An arginine sat at the centre of the site on the target, a YopX protein domain-containing protein from Bacillales, and all three binding loops (CDRs) of the starting nanobody reached it. The structures and binding effects described here were all computed, not measured.

Target sequence: MIKNGNYCIFKGEEYEMTEDMDGNLLILTDNPLSIKEGFIDRFNSKVFSKIVTPHEITNCYSIRTKGKLDGKVVNISKETTDQYYIGTSDSIIAQELGLEQTDKYYYDKWIPKDQVEVFEEKIDIKF

Starting nanobody: QVQLQESGGGLVQAGGSLRLSCAASGRTFLIQSMGWFRQAPGKEREFVAAVDRFKGGTYYADSVKGRFTISRDNAKNTVFLQMNSLKPEDTAVYYCAGFSSVSFPFLEGDVSYWGKGTQVTVSS

Structure prediction before any mutation:
Amino acid sequence: MIKNGNYCIFKGEEYEMTEDMDGNLLILTDNPLSIKEGFIDRFNSKVFSKIVTPHEITNCYSIRTKGKLDGKVVNISKETTDQYYIGTSDSIIAQELGLEQTDKYYYDKWIPKDQVEVFEEKIDIKF
Amino acid sequence: QVQLQESGGGLVQAGGSLRLSCAASGRTFLIQSMGWFRQAPGKEREFVAAVDRFKGGTYYADSVKGRFTISRDNAKNTVFLQMNSLKPEDTAVYYCAGFSSVSFPFLEGDVSYWGKGTQVTVSS
Repeated sequence: MIKNGNYCIFKGEEYEMTEDMDGNLLILTDNPLSIKEGFIDRFNSKVFSKIVTPHEITNCYSIRTKGKLDGKVVNISKETTDQYYIGTSDSIIAQELGLEQTDKYYYDKWIPKDQVEVFEEKIDIKF
Repeated sequence: QVQLQESGGGLVQAGGSLRLSCAASGRTFLIQSMGWFRQAPGKEREFVAAVDRFKGGTYYADSVKGRFTISRDNAKNTVFLQMNSLKPEDTAVYYCAGFSSVSFPFLEGDVSYWGKGTQVTVSS
């Protein structure tokens, strides 16, 4: 599973963390059993959320999932069962890896998972 | 609740320099990338530059590469755009933009937080 976002620990478990339109801090999960813990499907999306205060969470961090291909570091933004969607804004790396320009500022391509060494970069967040 | 405030715009002669600042306040830890878009009169708003929280994360539109430098002071939650060798075609309202999610490329539609904008005018 690709992790790209902000995360925190709530009651010993990792959750993705965001903010709603009213400025409330939200934690998110796709686990329907979370309803027992006061999560609700606010958006009818099968994504369950709970409004929390900073006091209720610990160990907050950002994760970016990246890949290494032919000695080059790329971003990984999506996946299928057997492929990663890799990309970069660096035109030299893009040329060397054969990526296609799909936007004015970005080059990307679907690539088989077995060609990419996946790793995460993590930055701690302090409230 | 995140708020972005630009400063540093103004009038400058071609070939001159300006430095824009954008200070973020509120739950700034939600911002993973910050950057700048600009809108010239009669044109659509376009990406200029962005800086990411993660290593290797500076990005530039081709039209500004080599002339503009983006940087970030994480302790102050502030992003700077150093604009050198300014041209009349750089005249625009410059908007600070904050992204709360990882979005590549930096699309206008994915911006989570906008500043009010600051005018940059480059005279010939």

Numbering ran sequentially along each chain, without an antibody scheme, which made that arginine Arg64. Each step mutated the incumbent, the best design so far, and was judged against it.

Step 1 put tyrosine in place of Gln32 in CDR1, which reduced predicted binding. Glutamine had hydrogen-bonded to the target's Asn6, Arg64 and Gly5 backbone. The variant could not be placed reliably, perhaps because the ring was too bulky for this polar niche.

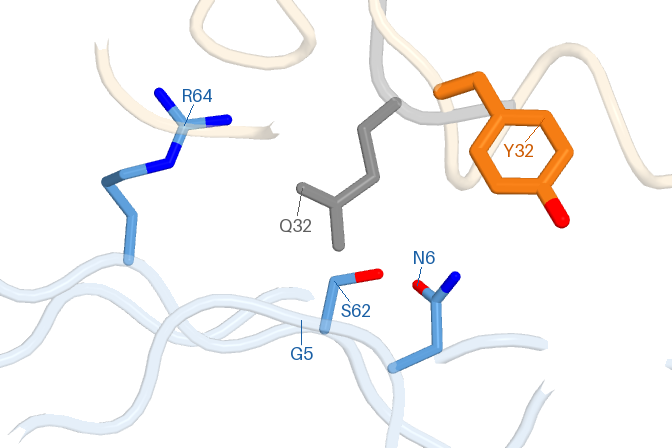
Tyrosine (orange) in place of Gln32 (gray), laid onto the earlier pose beside target Gly5, Asn6, Ser62 and Arg64 (blue). The close-ups each come from a single predicted structure, whose polar contacts are dashed; the text follows the consensus of the predictions, so the two can differ.

In step 2, with histidine in place of Tyr59 in CDR2, modelled binding was far worse. Tyrosine had rested against target Ser89, a modest contact that did not explain so large a loss, and the variant's pose was uncertain.

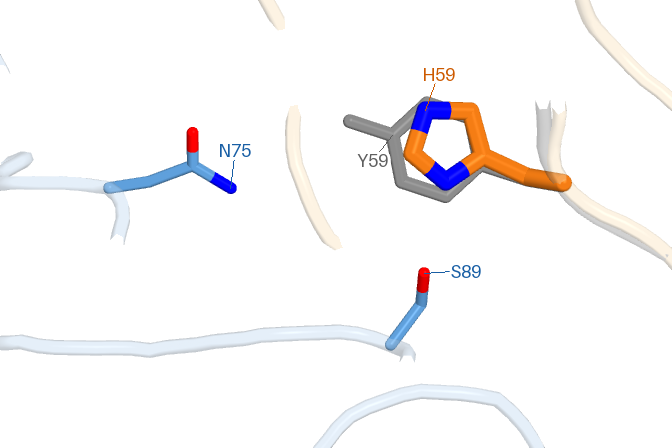
Histidine in place of Tyr59, overlaid near target Asn75 and Ser89.

Step 3 set arginine in place of Ser101 in CDR3, and the variant was predicted to bind tighter. Serine had made no steady contact, whereas the long, positive arginine formed a salt bridge with target Glu16. This became the incumbent.

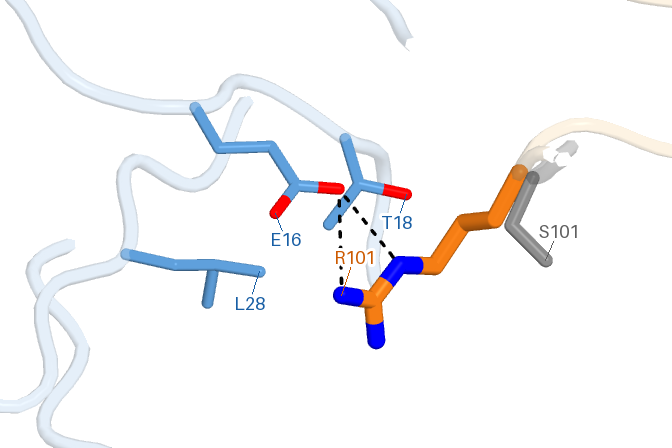
Arginine in place of Ser101, with target Glu16, Thr18 and Leu28.

With leucine in place of Ser100, in step 4, the computed interaction gained strength. Serine had only grazed target Asn6 and Thr18; leucine hydrogen-bonded to Asn6 through its backbone, suggesting a better-seated CDR3. Binder Leu30 lost its packing against Thr18, but the mutation was kept.

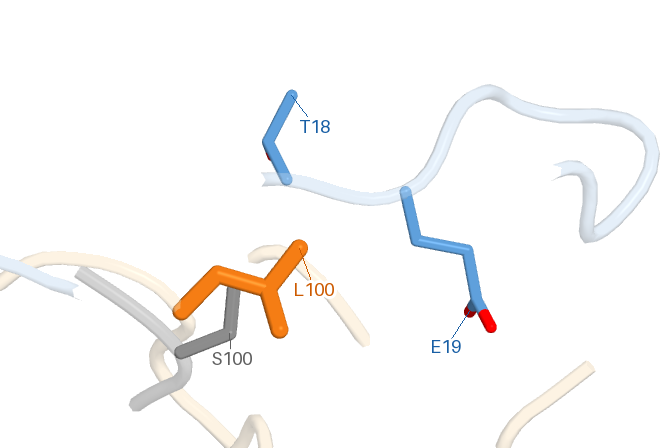
Leucine in place of Ser100, with target Thr18 and Glu19.

Step 5 combined phenylalanine in place of Asp52, valine in place of Leu100 and lysine in place of Arg101, and our model estimated greatly diminished binding. No dependable pose emerged. Losing the salt bridge from CDR2's Asp52 to target Arg64 was a plausible cause, but no mutation was isolated.

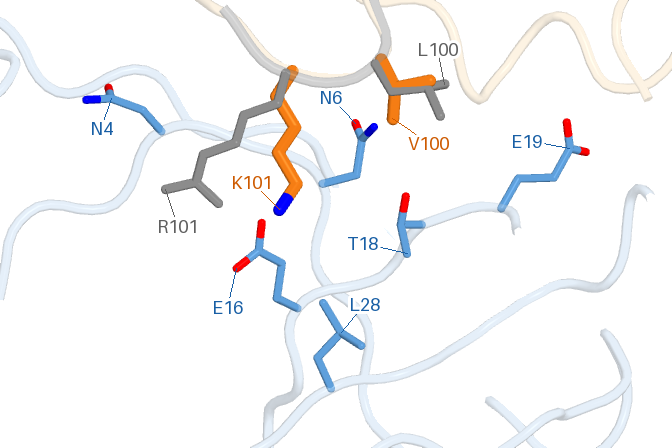
Valine in place of Leu100 and lysine in place of Arg101, overlaid near target Asn6, Glu16 and Thr18.

In the calculations for step 6, proline in place of Tyr113 appeared to compromise binding severely. This CDR3 tyrosine had hydrogen-bonded to target Glu19. Proline offered no donor and may also have strained the backbone, though the pose was too uncertain to tell.

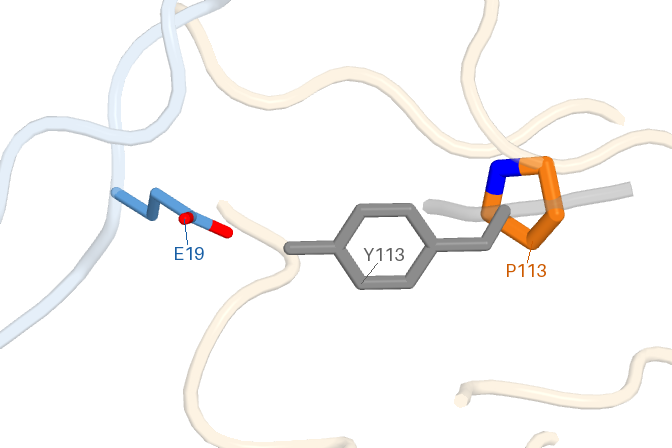
Proline in place of Tyr113, with target Glu19.

Step 7 put serine back in place of Arg101, which did essentially nothing to predicted binding. The bridge to target Glu16 vanished, but binder Gln1, Leu30 and Val102 gained contacts with target Glu19, Asn6 and Asn4 respectively, possibly compensating. The incumbent kept its arginine.

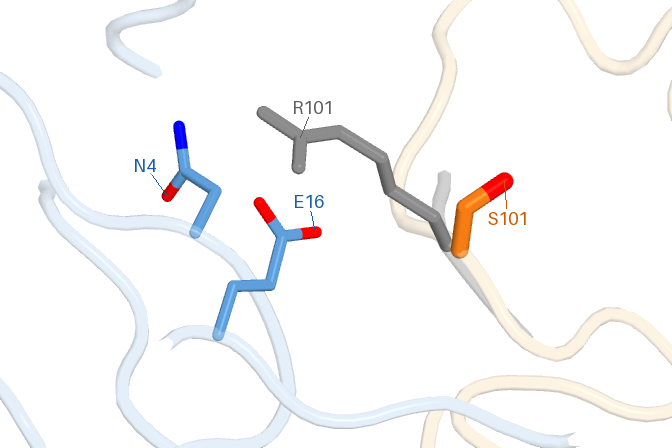
Serine in place of Arg101, with target Asn4 and Glu16.

With tryptophan in place of Phe29 in CDR1, in step 8, expected binding was much worse. Phenylalanine had lain against the target's hydrophobic Ile125 and Phe127. The variant had no trustworthy pose; the larger ring may not have fitted.

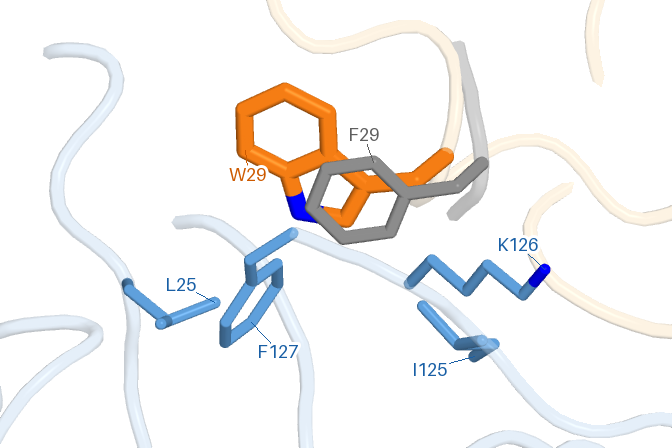
Tryptophan in place of Phe29, overlaid near target Leu25, Ile125 and Phe127.

Step 9 tried glutamate in place of Asp52, and the variant was predicted to bind far more weakly than the incumbent. Its placement was unresolved. Since the charge was unchanged, the salt bridge to target Arg64 probably depended on aspartate's shorter reach.

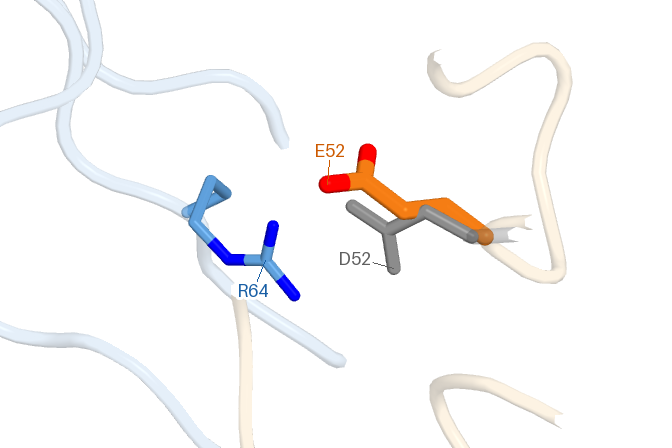
Glutamate in place of Asp52, overlaid near target Arg64.

In step 10, with asparagine in place of Phe54 in CDR2, the modelled interaction lost a great deal of strength. The ring had covered target Ser62, Ile63, Arg64, Glu121 and Ile123. A small polar amide was presumably a poor substitute on that surface, and no reliable pose was found.

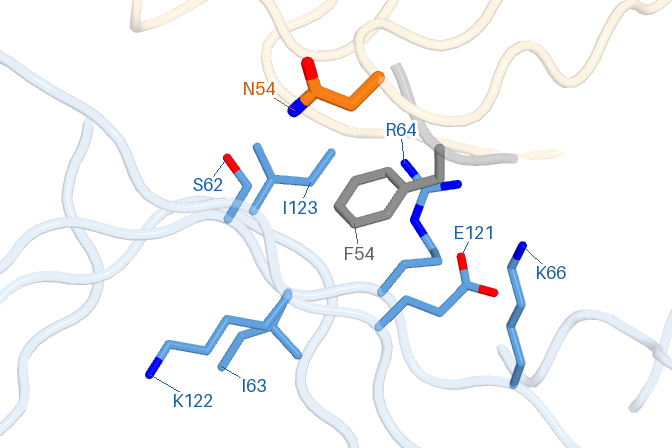
Asparagine in place of Phe54, overlaid near target Ser62, Arg64, Glu121 and Ile123.

For step 11, asparagine in place of Arg27 in CDR1, our model estimated sharply diminished binding. Arginine had formed a salt bridge with target Glu19 and a hydrogen bond to the Gly23 backbone. Asparagine lacked the charge and probably the reach, and the variant's pose remained doubtful.

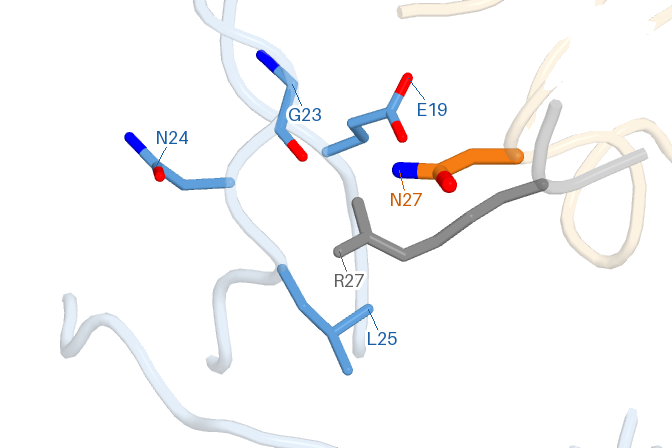
Asparagine in place of Arg27, overlaid near target Glu19 and Gly23.

Glutamate in place of Gly109, in step 12, appeared neutral in the calculations. Neither residue made steady contact with the target from this part of CDR3, and the incumbent kept glycine.

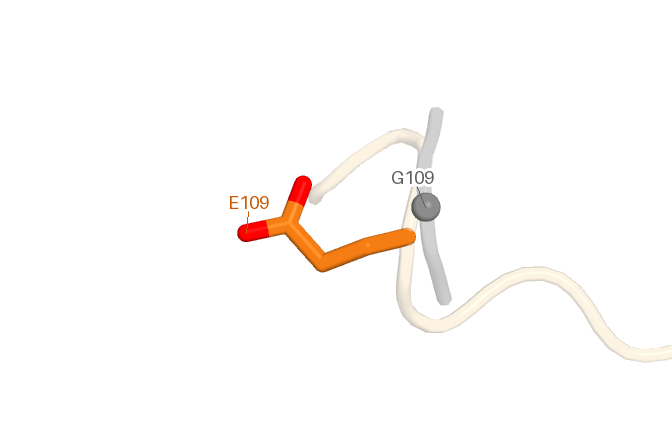
Glutamate in place of Gly109, with no target residue close enough to draw.

Step 13 paired histidine in place of Lys55 in CDR2 with arginine in place of Pro105 in CDR3, which improved predicted binding. Proline had touched target Asp103 and Tyr105; arginine lay against Asp103 and Tyr106 and formed a salt bridge with Asp108. Position 55 lost its backbone hydrogen bond to target Lys66, and contacts shifted elsewhere. A positive charge plausibly suited the acidic patch, but neither mutation was tested alone. Both were carried forward.

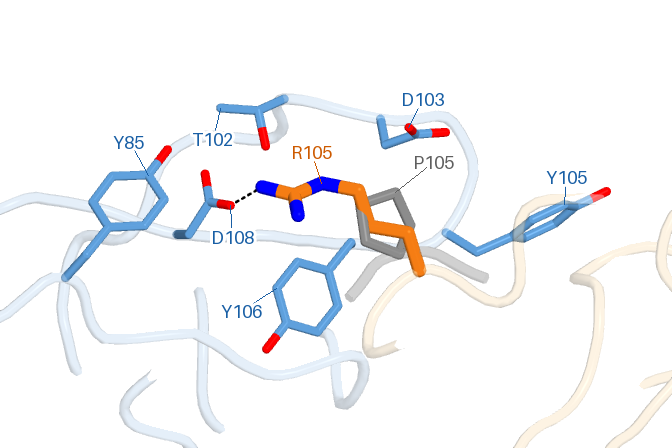
Arginine in place of Pro105, with target Asp103, Tyr106 and Asp108.

With asparagine in place of Gln32, in step 14, computed binding was worse. The shorter amide still hydrogen-bonded to target Ser62 and Arg64 but no longer reached Gly5 or Asn6. Together with the tyrosine result, this suggested that glutamine's size matched the niche.

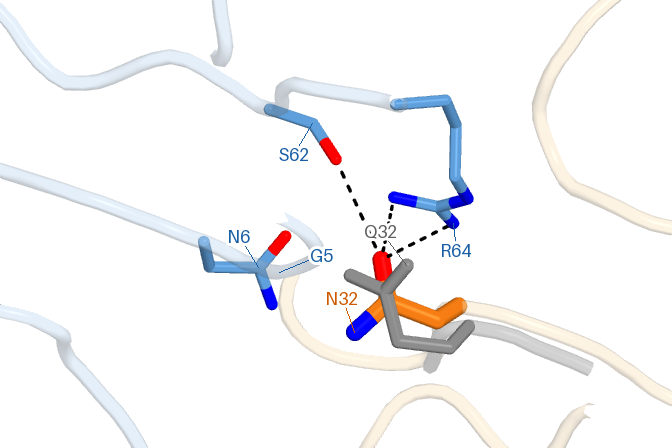
Asparagine in place of Gln32, with target Gly5, Asn6, Ser62 and Arg64.

Step 15 brought glutamate in place of Phe29, leucine in place of Phe54 and tyrosine in place of Phe99, and the variant was predicted to bind tighter. Glu29 retained only target Phe127, Leu54 only target Ile123, and position 99 in CDR3 still made no steady contact. Binder His55 gained a hydrogen bond to target Ser62, and binder Leu30 reached Phe127. These exchanges did not clearly explain the gain, and all three mutations entered the incumbent without individual credit.

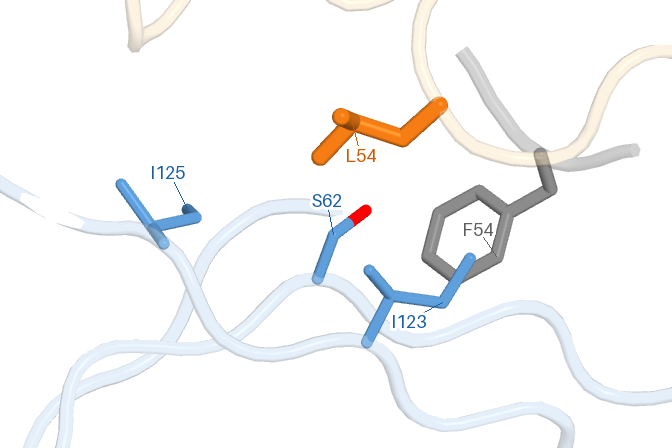
Leucine in place of Phe54, the old binder laid onto the new pose, with target Ser62, Ile123 and Ile125.

In step 16, with serine back in place of Leu100, the modelled interaction gained strength. By then leucine lay against target Glu19 and had lost its backbone bond to Asn6. Serine recovered that bond, added one to target Thr18 and was kept. As in step 4, the favored residue was the one bonded to Asn6, so the preference seemed to depend on the surrounding sequence.

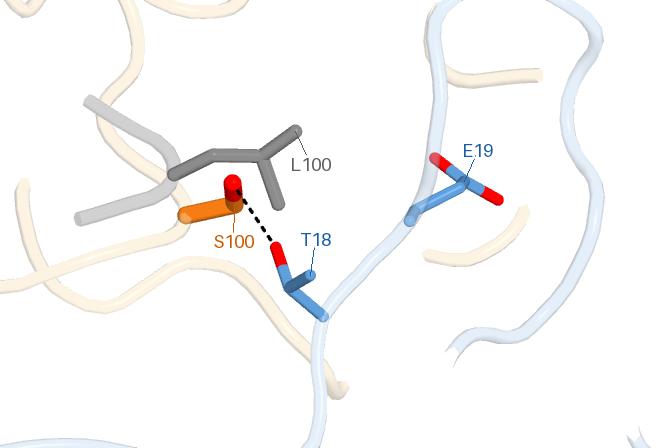
Serine in place of Leu100, with target Thr18 and Glu19.

Step 17 combined tyrosine in place of Arg27, methionine in place of Arg53 and arginine in place of Phe104, and our model estimated a steep fall in binding. Arg27 had paired with target Glu19, Arg53 in CDR2 had merely brushed Ile125, and Phe104 in CDR3 had nestled against Asn4, Asn75, Ser77 and Tyr106. With three mutations and no credible pose, the loss could not be apportioned.

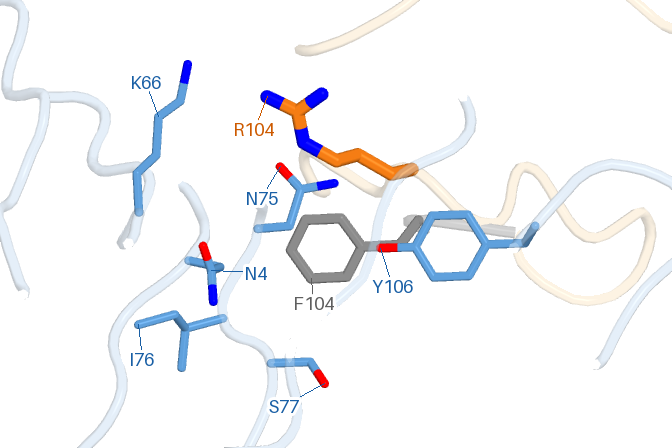
Arginine in place of Phe104, overlaid near target Asn4, Asn75, Ser77 and Tyr106.

In step 18, leucine in place of Phe106 and isoleucine in place of Tyr113 appeared to compromise computed binding. CDR3 lost both its aromatic packing against target Tyr105 and its hydrogen bond to Glu19, and the aliphatic replacements made no lasting contact. Either loss could have mattered.

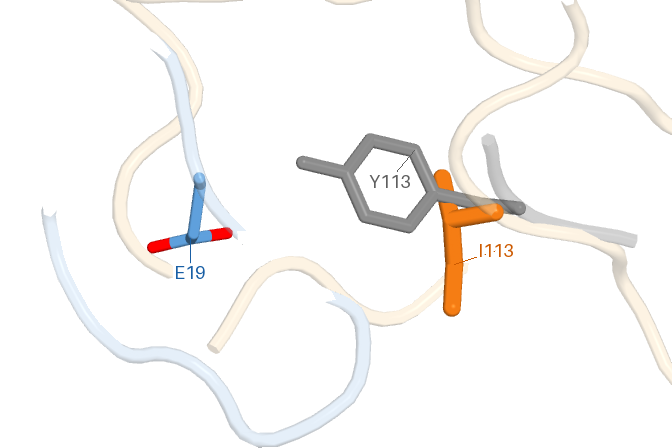
Isoleucine in place of Tyr113, with target Glu19.

The best design overall came from step 16. It carried Glu29, Leu54, His55, Tyr99, Arg101 and Arg105, had a confidently modelled interface, and was predicted to bind far better than the start.

Final nanobody: QVQLQESGGGLVQAGGSLRLSCAASGRTELIQSMGWFRQAPGKEREFVAAVDRLHGGTYYADSVKGRFTISRDNAKNTVFLQMNSLKPEDTAVYYCAGYSRVSFRFLEGDVSYWGKGTQVTVSS

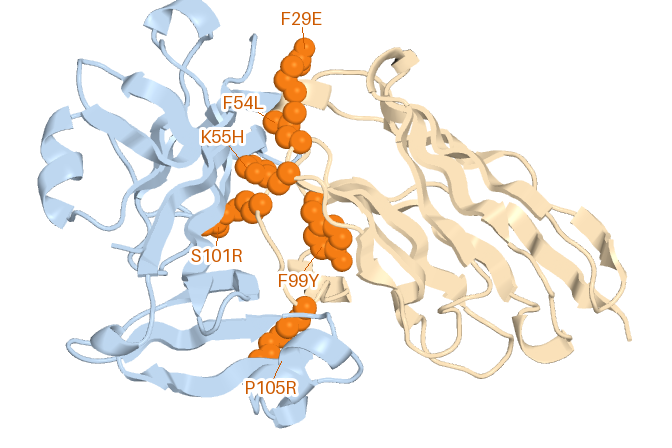
The final complex, with the target pale blue, the binder pale orange and side chains that differ from the start as orange spheres.

The predictions favored a binder that matched the target's charges with side chains of suitable length: Asp52 for target Arg64, Arg27 for Glu19 and, less certainly, Arg105 for Asp103 and Asp108. Binder Arg101, opposite Glu16, helped in one background and was dispensable in another. They also favored hydrogen bonds from Gln32 to target Asn6, Ser62 and Arg64, from Tyr113 to Glu19, and from the backbone at position 100 to Asn6.

For packing, the preferred design kept a hydrophobic residue at 54 against target Ile123, with His55 lying over Ser62 and Glu121. Its Leu30 met target Met17 and Phe127, and its rings at 104 and 106 met target Tyr106 and Tyr105. The mutations to avoid, on these predictions, were a larger ring at 29, a shorter or bulkier residue at 32, a longer acid at 52, a small amide at 27 or 54, histidine in place of Tyr59 and proline in place of Tyr113.